Engineer: The target is a dinitrogenase iron-molybdenum cofactor biosynthesis domain-containing protein from Desulfovibrio.

Target sequence: MKKILIALHGDEVSPRFDQTGEAWIGTIHDGAIMRRRNVVLPQASSEGLCHLAVTEGVDAIVCGGIEDEFYQYLHWKRITVYDNVIGPMEQVAQAYMEGSLAAGAVFTEGEQP

Starting antibody Fv, numbered sequentially along each chain: VH: QVQLQQPGTDLVKPGASVKLSCKASGYSSTSLMIHWVKQRPGQGLEWIGNIFTSLDITNQNEKFKNKATLTVDKSSSTAYMHLSSLTSEDSAVYYCAIYKSRLLYWGQGTTLTVSS VL: DIVMTQSQKFMSTSVGDRVSVTCKASQNVGYFGAWYQQKPGQSPKALIYSAKNLASGVPDRFTGSGSGTDFTLTISDVQSEDLTEYFCEQNDDGLLTFGGGTKLEIK

All structures and binding effects here are computed predictions, not measurements.

What verdict would you give H:L55E for binding the target?

Analyst: Unfavourable; predicted binding goes down. H:L55, in CDR-H2, rests against target E47, F70 and Y73, and its backbone hydrogen-bonds to target E69. The mutant cannot be placed reliably, so its contacts are unknown, but a carboxylate probably suits neither the aromatic rings nor the nearby acids.

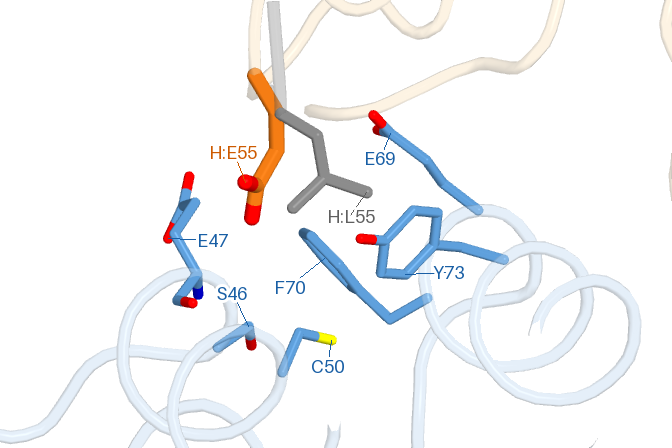
H:L55E laid onto the earlier pose near target E47, E69, F70 and Y73, with the old side chain gray, the new one orange and target residues blue. The close-ups each come from a single predicted structure, whose polar contacts are dashed; the text goes by what most predictions agree on, which may be fewer bonds.

Engineer: Is H:S31L expected to increase affinity for the target?

Analyst: No; essentially no change is expected. H:S31, in CDR-H1, hydrogen-bonds to target E67 and E69, whereas leucine lies against target E47 and F70. H:T53 and H:S54 lose hydrogen bonds to target E69, while H:R102 gains a salt bridge to target D68. The gains and losses may cancel.

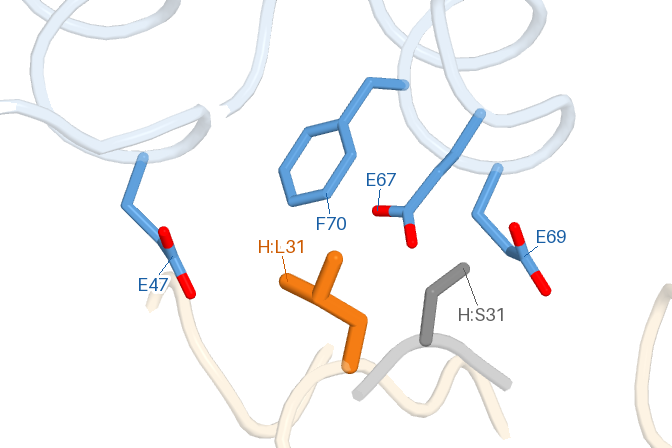
H:S31L with target E47, E67, E69 and F70.

Engineer: What happens to binding when the binder carries H:S54K?

Analyst: Predicted binding deteriorates. H:S54, in CDR-H2, touches target F70 and hydrogen-bonds to target E69 through both backbone and side chain. Lysine might seem a natural partner for glutamate, but the mutant's pose is uncertain. A long, flexible side chain may be unable to replace the short hydroxyl.

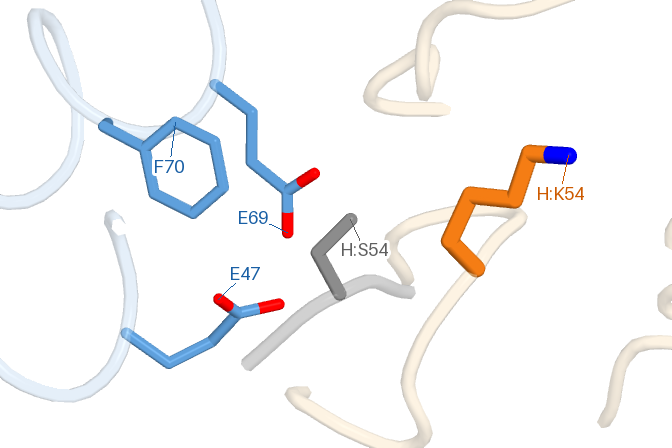
H:S54K laid onto the earlier pose near target E47, E69 and F70.

Engineer: How would you judge H:F52N?

Analyst: Unfavourable; computed binding goes down. The ring of H:F52, also in CDR-H2, sits against target E69, Y73 and W76, along one helix. No dependable pose emerges with asparagine. I infer that a small polar amide cannot cover this largely aromatic surface.

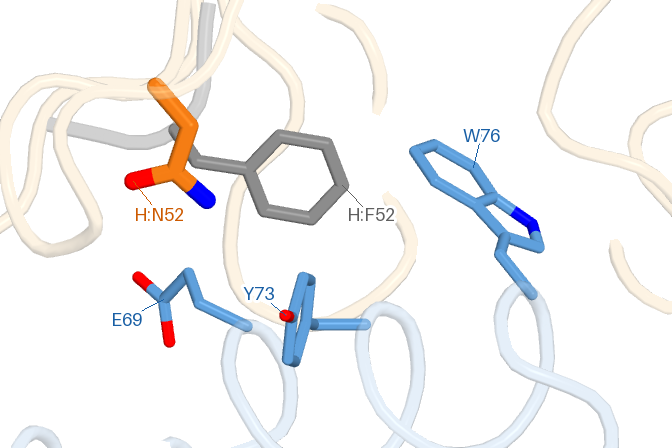
H:F52N with target E69, Y73 and W76.

Engineer: Should H:L32E raise affinity?

Analyst: No; it is expected to stay about the same. H:L32, in CDR-H1, only grazes target E69. The glutamate hydrogen-bonds to that residue through its backbone, so the new charge probably has little involvement. The starting design remains the running best.

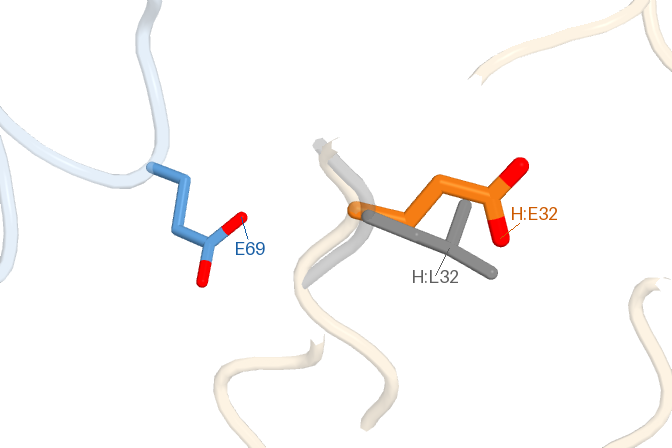
H:L32E with target E69.

Engineer: What does H:S31T do to binding?

Analyst: Binding probably stays level. Threonine keeps a hydroxyl, yet merely rests against target E67 in place of serine's hydrogen bonds to E67 and E69. The backbones of H:S54 and H:L55 also lose their bonds to target E69. The contacts don't explain why this costs so little.

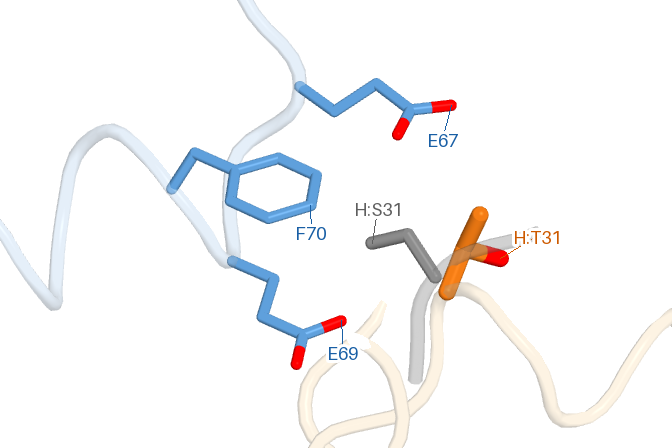
H:S31T with target E67, E69 and F70.

Engineer: What is your verdict on L:D93N?

Analyst: Favourable; predicted binding goes up, and this mutant becomes the running best. Aspartate and asparagine alike make only glancing contact with target W76 and R78 from CDR-L3, so the contacts don't account for the gain. Removing a negative charge might help against a target with many acidic residues, but that is conjecture.

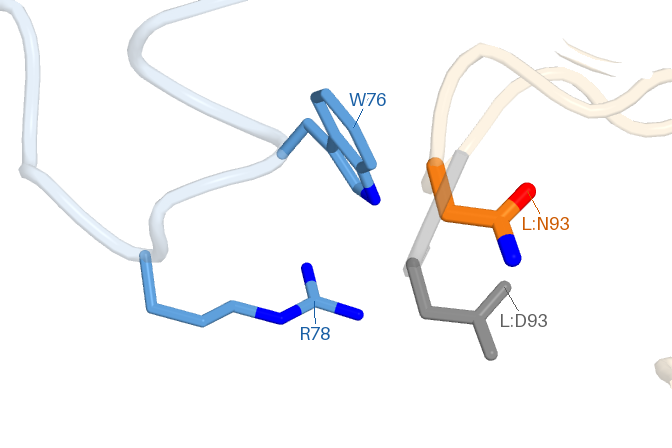
L:D93N with target W76 and R78.

Engineer: Is L:F32P, added to that, expected to increase affinity?

Analyst: Yes, an increase is expected, and the substitution is carried forward. L:F32, in CDR-L1, leans on target H75, while proline has no lasting contact with the target. Neighbouring L:Y31 takes over against that histidine, and L:D92 loses its hydrogen bonds to it. Proline restricts the backbone, so it may help by shaping the loop to present the tyrosine.

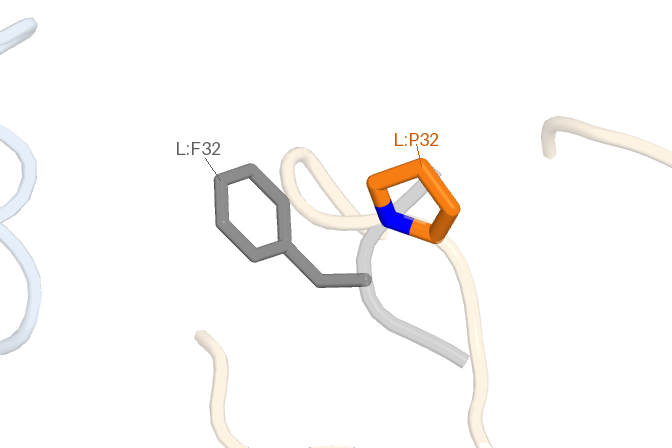
L:F32P, with the old binder laid onto the new pose and no target residue close enough to be drawn.

Engineer: What happens with H:L32H?

Analyst: Binding probably stays level. In the running best, H:L32 already has a backbone hydrogen bond to target E69, and histidine keeps it. Together with the glutamate mutant, this suggests that the side chain matters little here.

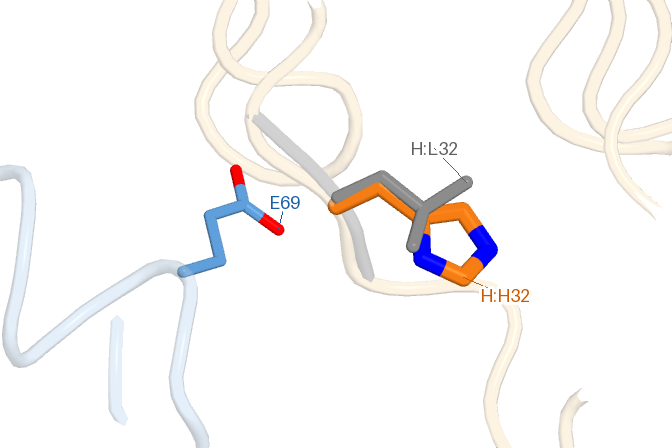
H:L32H with target E69.

Engineer: How do you rate H:S54K now that the light chain has changed?

Analyst: Unfavourable again; modelled binding goes down. This time there is a pose to read. Lysine keeps the backbone bond to target E69 and the contact with target F70, but loses serine's side-chain hydrogen bond and forms no salt bridge in return. Opposite charges nearby evidently do not guarantee a pairing.

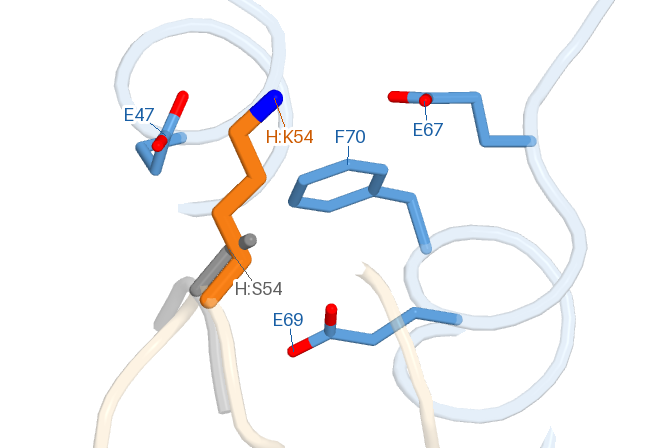
H:S54K with target E47, E67, E69 and F70.

Engineer: Would you expect H:L55Y to increase affinity?

Analyst: No; a large decrease is expected. Leucine fits against target E47, F70 and Y73, whereas the tyrosine mutant has no trustworthy pose. The ring may be too bulky for the space. Since glutamate also fares worse, the site seems to favour a nonpolar side chain of moderate size.

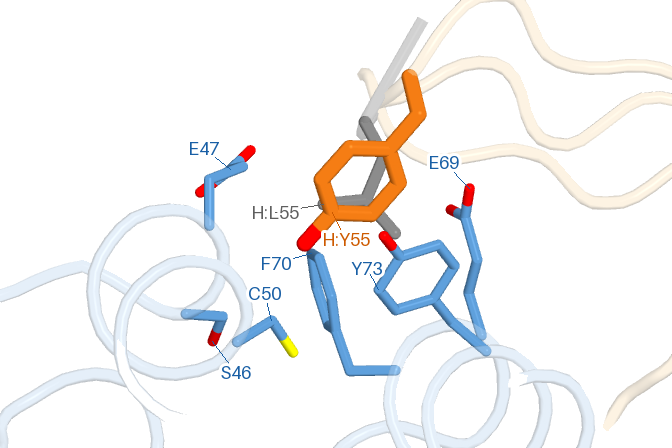
H:L55Y with target E47, E69, F70 and Y73.

Engineer: What becomes of binding with H:S54D?

Analyst: It probably deteriorates. Aspartate retains the backbone bond to target E69 and the contact with target F70, but gives up the side-chain hydrogen bond and brings a negative charge close to target E67 and E69. Repulsion may contribute, though the loss it shares with lysine is the hydroxyl's bond, which is likely the common cause.

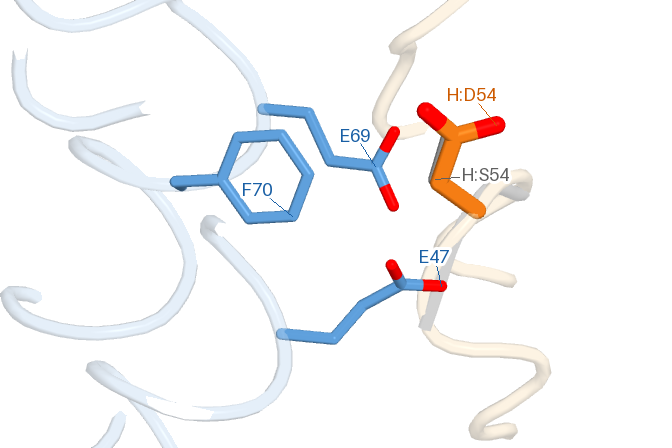
H:S54D with target E47, E69 and F70.

Engineer: What verdict does H:S31N get?

Analyst: Unfavourable; predicted binding goes down. Asparagine keeps a hydrogen bond to target E67 and lies against E67 and F70, but drops serine's bond to target E69. Leucine and threonine drop that bond too without a clear penalty, so the contacts leave this decline unexplained.

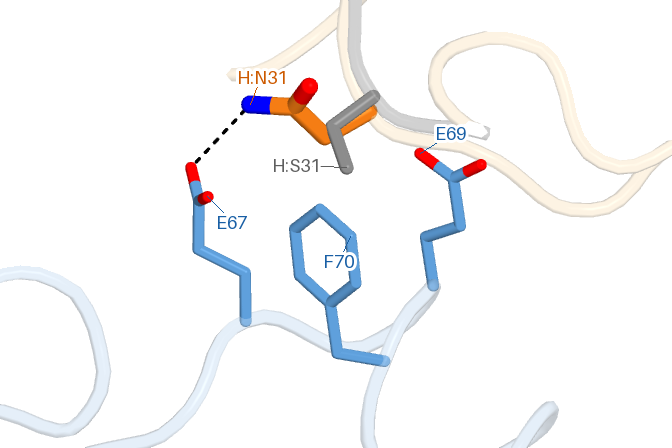
H:S31N with target E67, E69 and F70.

Engineer: Is higher affinity expected from L:L96Y?

Analyst: Yes, a large increase is expected, making this the running best. L:L96, in CDR-L3, scarcely reaches target W76. Tyrosine settles against that tryptophan and hydrogen-bonds to target Q72, so its length and polar tip seem to fill an underused space. Elsewhere, H:H35 gains a hydrogen bond to target Q72, H:Y99 meets target D68, and L:Y31 bonds to the backbone of target V81, while H:L32 loses its backbone bond to target E69.

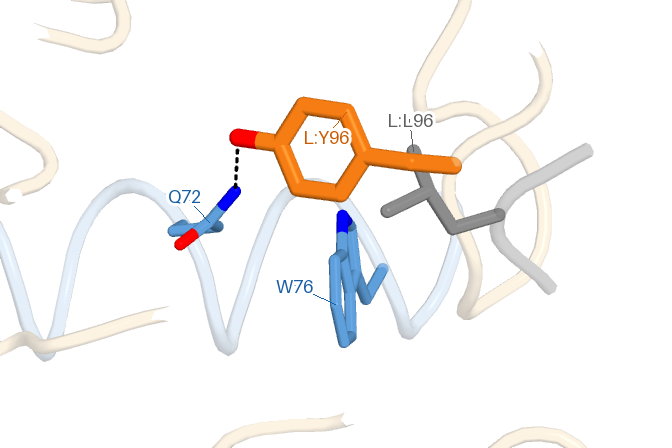
L:L96Y with target Q72 and W76.

Engineer: What happens to binding when the binder also carries H:M33S?

Analyst: It probably improves, and this mutant takes over as the running best. H:M33, in CDR-H1, presses against target E69 and Q72. Serine instead hydrogen-bonds to Q72, and a small polar group plausibly suits that amide better. H:S31 bonds to target E67 but loses its packing against E69, and H:L32 regains its backbone bond to E69. Target W76 gains contact with H:I57 while losing it with H:H35 and H:W47.

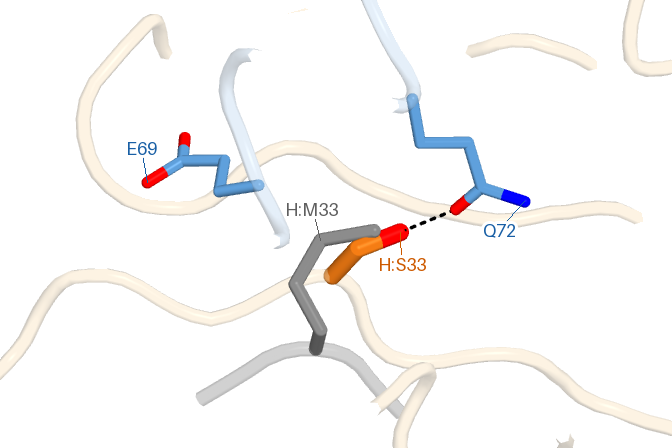
H:M33S with target E69 and Q72.

Engineer: And your verdict on L:D92L?

Analyst: Neutral; predicted binding is about flat, so it is not kept. In the starting design, this CDR-L3 aspartate hydrogen-bonds to target H75 and forms a salt bridge with target R78. In the running best it only brushes H75, as does leucine, so there is apparently little left to lose.

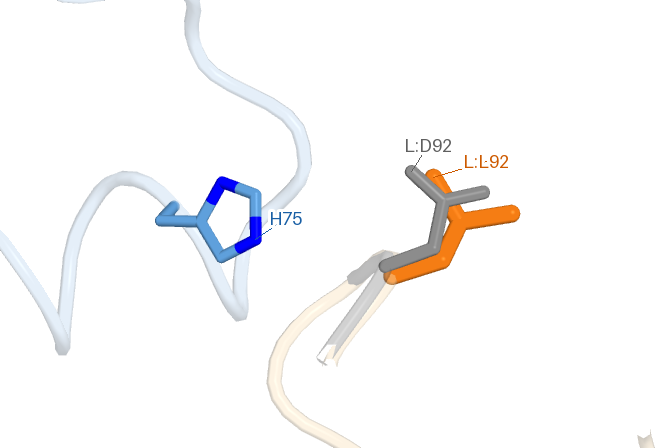
L:D92L with target H75.

Engineer: Which design is best overall?

Analyst: The one combining L:D93N, L:F32P, L:L96Y and H:M33S. It is predicted to bind far better than the starting design, and its interface is modelled with confidence.

Final sequence: VH: QVQLQQPGTDLVKPGASVKLSCKASGYSSTSLSIHWVKQRPGQGLEWIGNIFTSLDITNQNEKFKNKATLTVDKSSSTAYMHLSSLTSEDSAVYYCAIYKSRLLYWGQGTTLTVSS VL: DIVMTQSQKFMSTSVGDRVSVTCKASQNVGYPGAWYQQKPGQSPKALIYSAKNLASGVPDRFTGSGSGTDFTLTISDVQSEDLTEYFCEQNDNGLYTFGGGTKLEIK

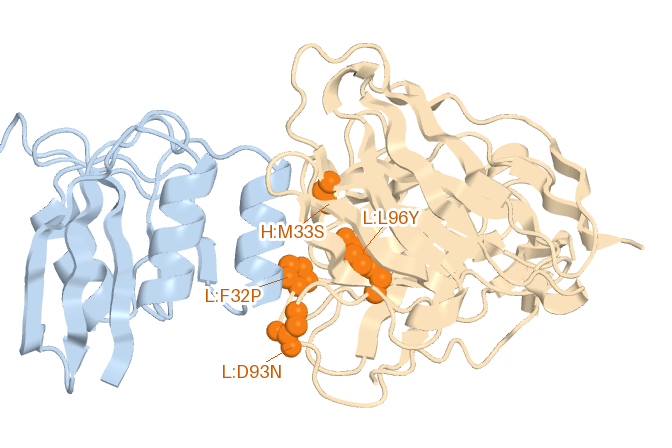
The final complex, with the target pale blue, the binder pale orange and side chains that differ from the start as orange spheres.

Engineer: What does this target want from a binder?

Analyst: The predictions favour a close fit along the target helix from D68 to W76. Around target E69, they favour backbone hydrogen bonds from CDR-H1 and CDR-H2, plus the small hydroxyl of H:S54. The aromatic surface of target F70, Y73 and W76 suits nonpolar partners: a ring at H:F52 and a medium-sized aliphatic side chain at H:L55.

Target Q72 appears to reward neutral hydrogen-bonding groups, supplied by H:S33, H:H35 and the long aromatic side chain of L:Y96. Proline at L:32 is favoured, with L:Y31 lying against target Y71 and H75, and so is asparagine at L:93, for unclear reasons. CDR-H3 also contacts target D68, Y71 and Q72, though no mutant tests it.

H:32 and, in the final setting, L:92 tolerate the substitutions tried, and H:31 accepts leucine or threonine. The predictions argue against asparagine at H:31 or H:52, a charge of either sign at H:54, and an acid or a bulky ring at H:55.